Scientist: The target is a DUF1840 domain-containing protein from Pseudomonadota: MLVRFDSKVGAFSMFEKDARTMIKLMGHSDTIPGAILGADVEKTLQTFQTSLNEVAKQETQDRSTKSDDEEAEESVSVNRRAYPMLELLKKAAKHTETVMWDFDEKLV

The starting binder is a nanobody, numbered sequentially along its chain: QVQLQESGGGLVQAGGSLRLSCAVSGITVSSATNYWYRQAPGKQRELVAIISRSGFALYADSAKGRFTISRDNTKNTVYLQMDNLKPEDTAVYYCNAWRSITDYWGQGTQVTVSS

A model of the two together, with the target as the first chain:
Amino acid sequence: MLVRFDSKVGAFSMFEKDARTMIKLMGHSDTIPGAILGADVEKTLQTFQTSLNEVAKQETQDRSTKSDDEEAEESVSVNRRAYPMLELLKKAAKHTETVMWDFDEKLV
Amino acid sequence: QVQLQESGGGLVQAGGSLRLSCAVSGITVSSATNYWYRQAPGKQRELVAIISRSGFALYADSAKGRFTISRDNTKNTVYLQMDNLKPEDTAVYYCNAWRSITDYWGQGTQVTVSS
Repeated sequence: MLVRFDSKVGAFSMFEKDARTMIKLMGHSDTIPGAILGADVEKTLQTFQTSLNEVAKQETQDRSTKSDDEEAEESVSVNRRAYPMLELLKKAAKHTETVMWDFDEKLV
Repeated sequence: QVQLQESGGGLVQAGGSLRLSCAVSGITVSSATNYWYRQAPGKQRELVAIISRSGFALYADSAKGRFTISRDNTKNTVYLQMDNLKPEDTAVYYCNAWRSITDYWGQGTQVTVSS
């Protein structure tokens, strides 16, 4: 199923598995539907960035113990998949806009 | 042409209740995320409540436990039930519909809560 992240500053969708990963990286319980109020978005952005840095550190360590070519060919990193969420959180923090998420009914 | 028309405002005593209505025409109300905002004199407009397209409701801290946002899809109308009203709730209340990249705003309805 697709999950839509929606705000007055932008929107995007992603598959449920990736969406739940993004929600956990924000420091939120991975409940759907859910929201981050505009007043809380700056703190959430900082948490998300910290989480992404920790994930990147683990992915770098994993690659140094395996062939970089094989690992790079088989997966897309969490940091690359997180880019739309990072950009949405940045805009929402700048404008103090609430971010909400829910299952995207159009594809069900 | 999309139009939002608020109604149900007025003067009420502290502890009283009002129900605001936002009649929507030109779009299906469930195709948008619907908001209630309020603005008191000399203050910035502030969020009160949101209802998502699927019916998930979210409230600002000032509204939790006292206000309820709802939607009637057959009447194409969004409501704000306001209970246990306080003088600090005095404001012009605006409904808003957000659909894709477009904001639609009502003209506002005055709510005045006397002590």

All structures and effects here are predicted, and none rests on measured binding.

How would you categorise the nanobody mutant p.Thr33Asn/p.Asp103Ser: predicted to enhance affinity, reduce it or leave it alone?

Colleague: Predicted to reduce it. In the template, our best design so far, Thr33 in CDR1 rests against the target's Met100, and Asp103 in CDR3 forms a salt bridge with the target's Lys8. The mutant has no reliable bound pose. Serine cannot supply that charge pairing, but either substitution could be responsible.

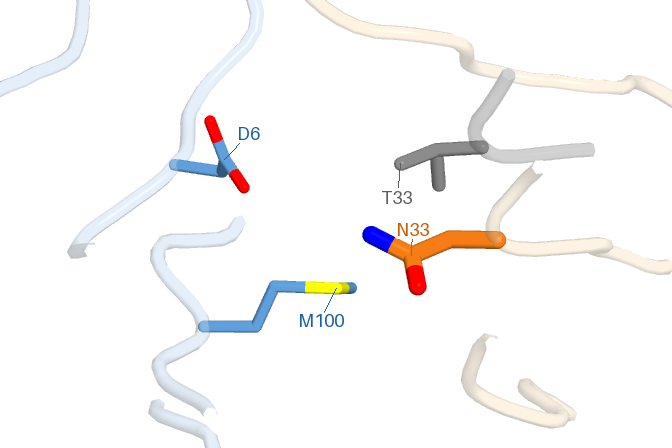
p.Thr33Asn near target Asp6 and Met100, with the old side chain gray, the new one orange and target residues blue. The close-ups each come from a single predicted structure, whose polar contacts are dashed; the text goes by what most predictions agree on, which may be fewer bonds.

Scientist: Should p.Asn96Arg be avoided?

Colleague: Yes, predicted binding drops. Asn96 in CDR3 hydrogen-bonds to the target's Lys8, and with arginine the complex becomes uncertain. A long, positive side chain is probably a poor neighbour for that lysine.

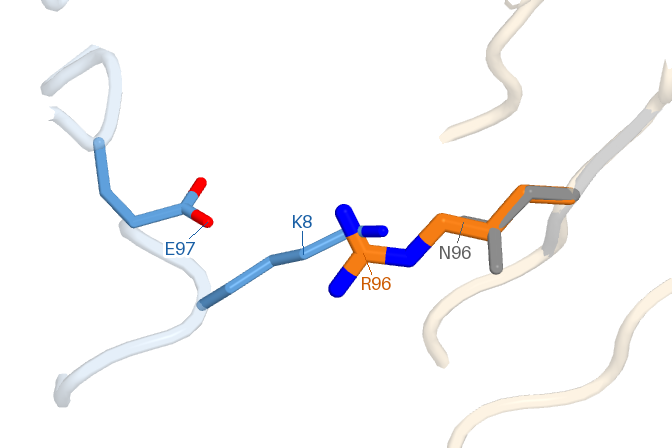
p.Asn96Arg laid onto the template's pose, with target Lys8 and Glu97.

Scientist: Weaker or stronger: the binder with p.Thr33Gly?

Colleague: Weaker, by prediction, with no dependable placement on the target. Glycine removes the side chain that meets the target's Met100 and may also loosen CDR1.

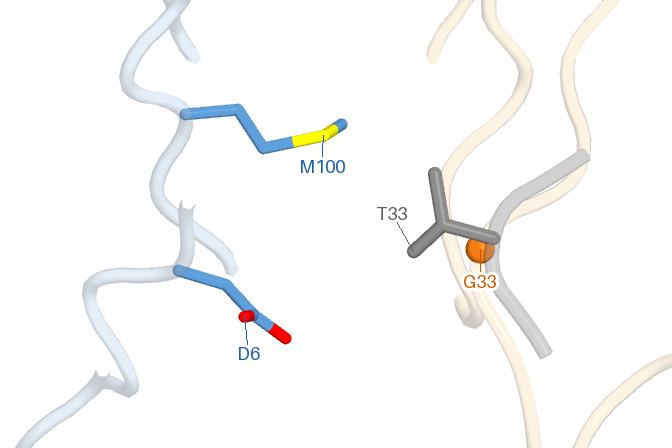
p.Thr33Gly with target Asp6 and Met100.

Scientist: Would p.Phe56Gln help or hurt the interaction?

Colleague: It is predicted to hurt. Phe56 in CDR2 lies against the target's Pro33 and Gly34, and the glutamine mutant finds no convincing pose. That patch plausibly prefers a nonpolar cover to a polar amide.

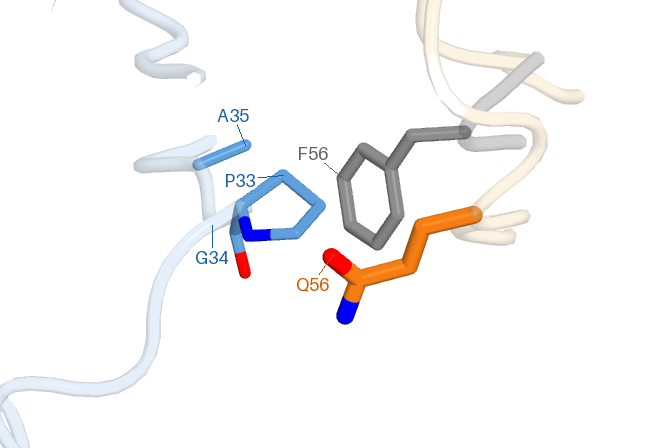
p.Phe56Gln with target Pro33, Gly34 and Ala35.

Scientist: Does p.Thr33Arg strengthen the binder's hold?

Colleague: No, computed binding gets weaker and the pose is unresolved. Arginine puts bulk and charge where threonine meets the target's Met100. With asparagine and glycine also in losing mutants, threonine's compact shape may suit this spot. The starting design remains the template.

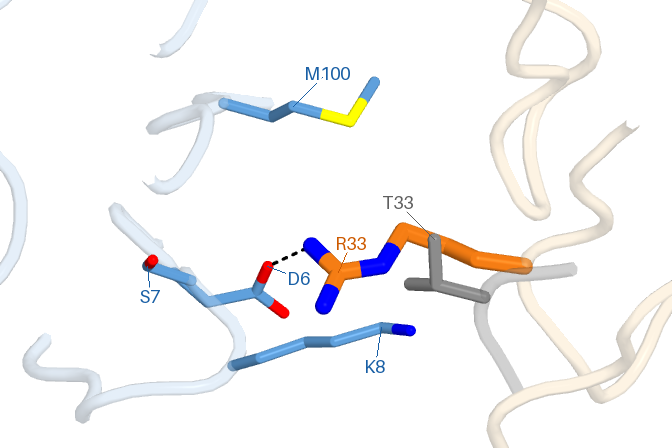
p.Thr33Arg with target Asp6, Ser7, Lys8 and Met100.

Scientist: Which category does p.Ser54Lys/p.Phe56Met fall into?

Colleague: Affinity-enhancing, in the predictions. In CDR2, Ser54 hydrogen-bonds to the target's Asp102, whereas Lys54 bonds to the backbone of the target's Phe103 and lies against its Glu105. Met56 keeps the contacts with target Pro33 and Gly34 and adds Met100. Lysine may suit these acidic surroundings, and flexible methionine may fit the nonpolar patch more fully, though neither can be credited alone. This mutant becomes the template.

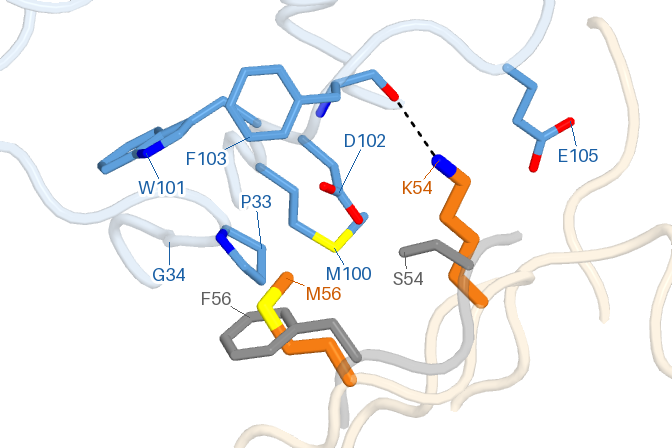
p.Ser54Lys/p.Phe56Met with target Pro33, Gly34, Met100, Trp101, Asp102, Phe103 and Glu105.

Scientist: Is p.Tyr35His/p.Asp103Val one to avoid?

Colleague: Yes, predicted binding falls sharply, and no trustworthy pose remains. Both original residues engage the target's Lys8, Tyr35 in CDR1 by packing and Asp103 by its salt bridge. Histidine offers a smaller ring and valine no charge, so either or both could undermine that site.

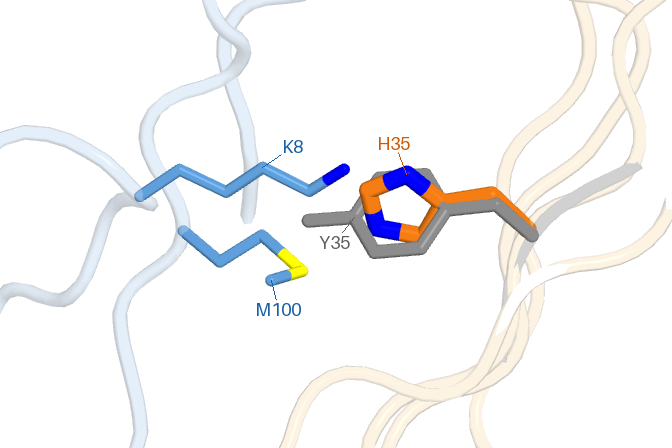
p.Tyr35His laid onto the template's pose, with target Lys8 and Met100.

Scientist: Is the binder weaker or stronger with p.Arg53Lys/p.Asn96Gln?

Colleague: Much weaker, as modelled. In this template, Arg53 in CDR2 forms a salt bridge with the target's Glu105, despite sitting near the like charge of its Arg4. Asn96 bonds to target Lys8. Both substitutions conserve the chemistry but alter the reach, and the pose becomes uncertain. Geometry may matter at either position.

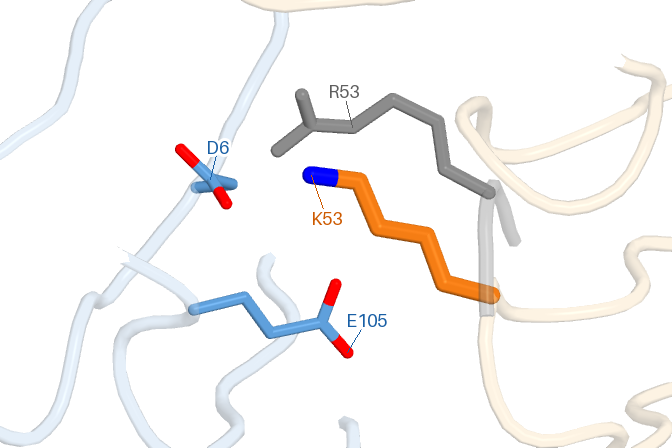
p.Arg53Lys with target Asp6 and Glu105.

Scientist: Would p.Arg53Thr/p.Asn96Arg help or hurt?

Colleague: Hurt, and badly, the predictions say, leaving no credible pose. Threonine would remove the repulsion from target Arg4 but also the salt bridge to target Glu105. Arg96 again puts a positive charge by target Lys8, and it is unfavourable alone in the starting design, so this says little about position 53.

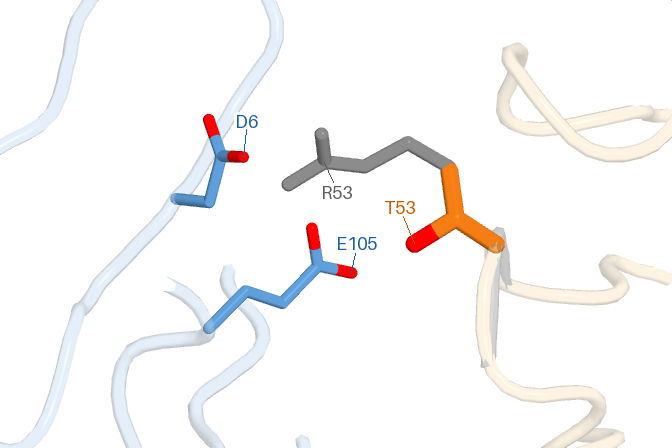
p.Arg53Thr laid onto the template's pose, with target Asp6 and Glu105.

Scientist: Does p.Met56Val tighten the hold on the target?

Colleague: No, predicted binding is far weaker, with no settled pose. Valine is nonpolar but probably too short to span the target's Pro33, Gly34 and Met100 as methionine does. Taken with the glutamine result, this suggests the position needs both length and nonpolar character.

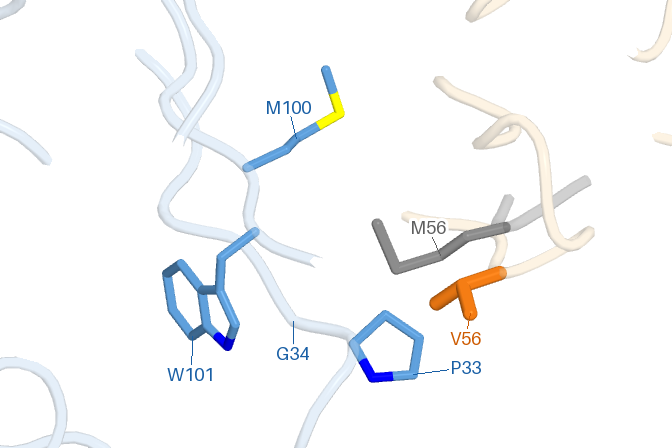
p.Met56Val with target Pro33, Gly34, Met100 and Trp101.

Scientist: How would you classify p.Leu58Thr?

Colleague: As strongly affinity-reducing, by prediction. Leu58 in CDR2 sits against the target's Ala35 and Met100 in the template, while the threonine mutant cannot be placed reliably. A hydroxyl may be costly to bury between those nonpolar side chains.

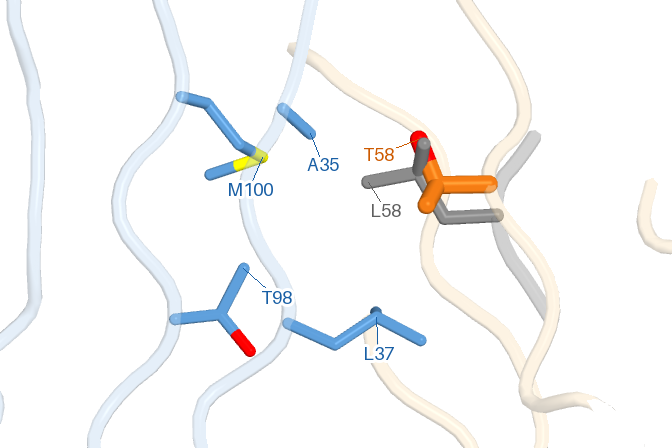
p.Leu58Thr with target Ala35, Leu37, Thr98 and Met100.

Scientist: Should p.Leu58Val be avoided?

Colleague: No, it boosts predicted binding and joins the template. Val58 touches the same target residues, Ala35 and Met100, so the contacts alone don't explain the gain. Valine is shaped much like threonine, with a methyl in place of the hydroxyl, which suggests that threonine's problem is polarity rather than size.

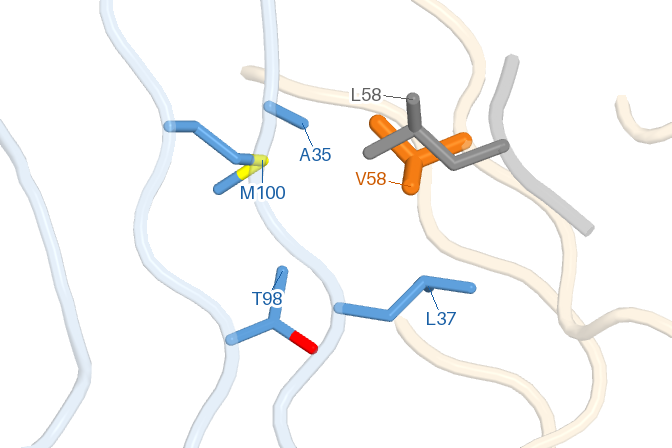
p.Leu58Val with target Ala35, Leu37, Thr98 and Met100.

Scientist: Weaker or stronger with p.Thr33Ile?

Colleague: Weaker, in the computed complex. Thr33 only grazes the target's Met100 in this template, while isoleucine presses against both Met100 and the target's Asp6. More contact need not be better: a nonpolar group beside aspartate may shield its charge from water without offering a partner.

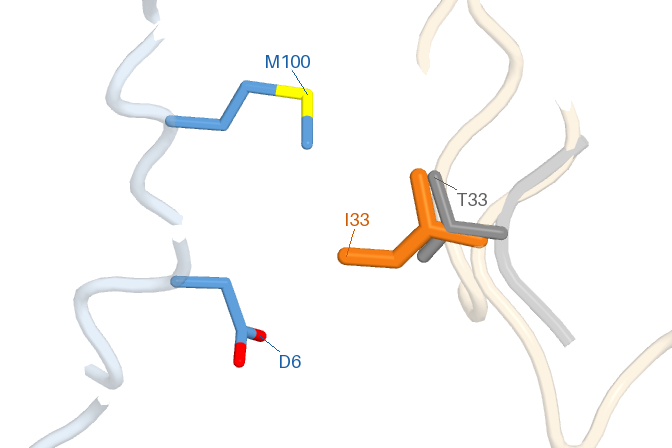
p.Thr33Ile with target Asp6 and Met100.

Scientist: Does p.Tyr35Trp help or hurt?

Colleague: It is expected to hurt a great deal. Tyr35 lies against the target's Lys8, and tryptophan leaves the pose in doubt. Its double ring may crowd the site. The smaller histidine also appears in a losing mutant, though with a second substitution.

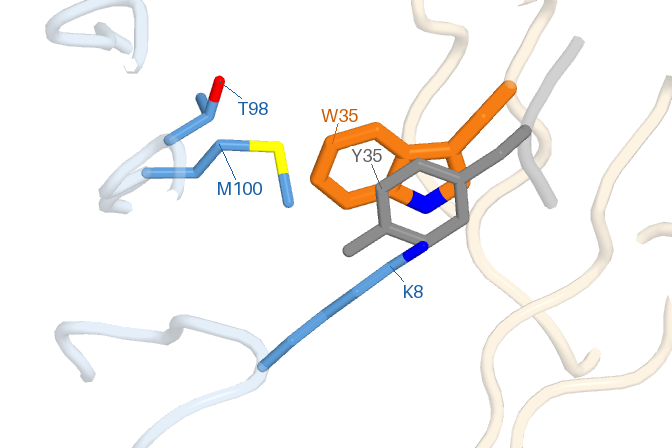
p.Tyr35Trp with target Lys8, Thr98 and Met100.

Scientist: Does p.Asn96Ser strengthen the interaction?

Colleague: No, predicted binding gets much weaker. Serine still hydrogen-bonds to the target's Lys8, so the contacts don't account for the loss. Since arginine and glutamine also appear in losing mutants, asparagine's particular length and shape may be what fits.

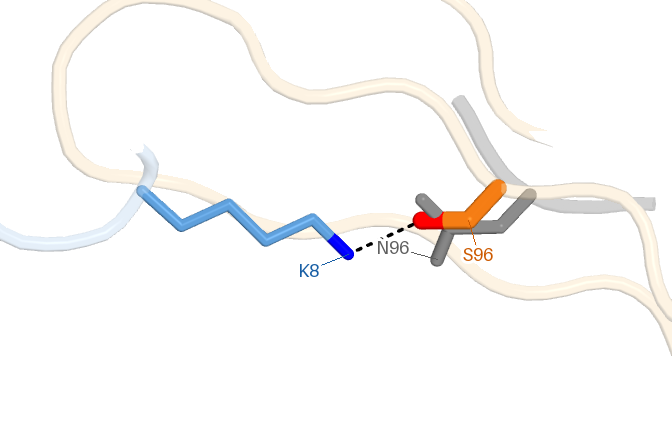
p.Asn96Ser with target Lys8.

Scientist: How would you categorise p.Ile101Asp?

Colleague: As strongly affinity-enhancing in the predictions, and it enters the template. Neither isoleucine nor aspartate at this CDR3 position touches the target consistently, so contacts give no explanation. Aspartate might favour a useful loop shape or attract the target's Lys8 from a distance, but that is conjecture.

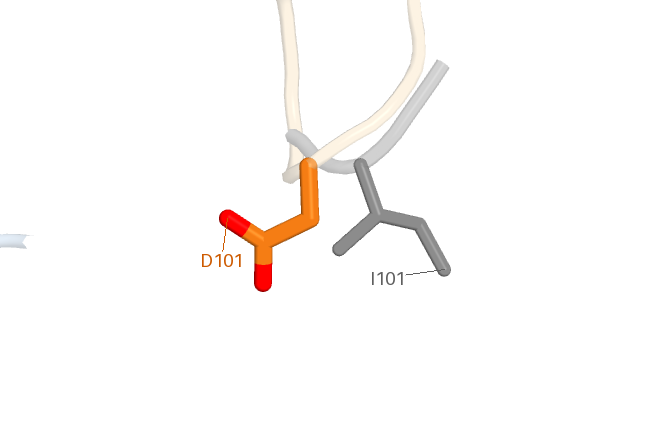
p.Ile101Asp, with no target residue close enough to be drawn.

Scientist: Is p.Ile50Tyr best avoided?

Colleague: Yes, predicted binding drops steeply. Ile50 in CDR2 nestles against the target's Thr98 and Met100, and the tyrosine mutant has no reliable pose. Its large ring probably doesn't fit that space.

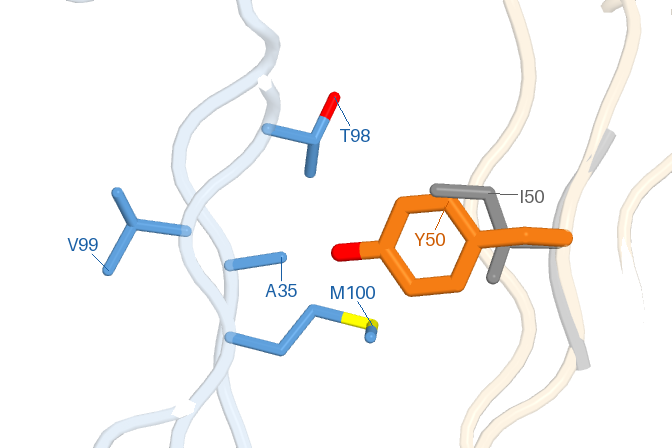
p.Ile50Tyr laid onto the template's pose, with target Ala35, Thr98, Val99 and Met100.

Scientist: Which design comes out best overall?

Colleague: The one carrying p.Ser54Lys/p.Phe56Met/p.Leu58Val/p.Ile101Asp. It is predicted to bind far better than the starting nanobody, with a confidently modelled interface.

Its sequence is: QVQLQESGGGLVQAGGSLRLSCAVSGITVSSATNYWYRQAPGKQRELVAIISRKGMAVYADSAKGRFTISRDNTKNTVYLQMDNLKPEDTAVYYCNAWRSDTDYWGQGTQVTVSS

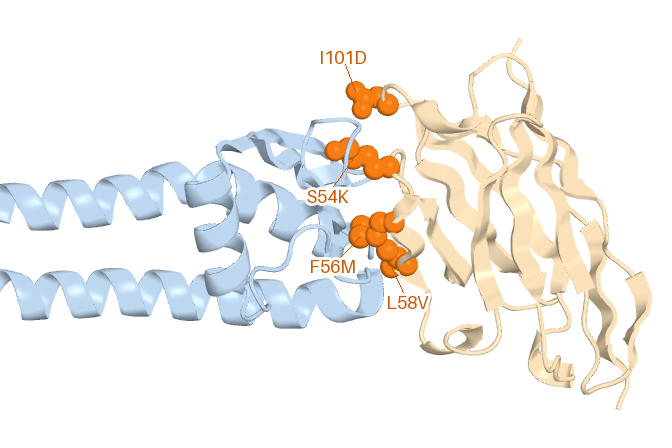
The whole final complex, with the target pale blue, the binder pale orange and the side chains that differ from the start as orange spheres.

Scientist: So what does this target want from a binder?

Colleague: The predictions favour two main areas of contact. The target's Lys8 is surrounded by the binder's aromatic Tyr35 and Trp98, hydrogen bonds from Asn96 and framework Tyr37, and a salt bridge from Asp103. Tyr37 and Trp98 are never varied here, but every mutant that alters one of the other three fares worse.

The patch around the target's Met100 favours nonpolar binder side chains of the right size: isoleucine at 50, a long methionine at 56 and a compact valine at 58. Beyond those areas, the binder does best with lysine at 54, reaching target Asp102, Phe103 and Glu105, although its benefit is seen only together with Met56. Threonine at 33 and, for unclear reasons, aspartate at 101 are also favoured.

The predictions argue against a positive charge at binder position 96, larger rings at 35 or 50, polar groups at 56 or 58, and a short side chain at 56. They also caution against trusting a substitution just because it keeps a hydrogen bond or adds a contact.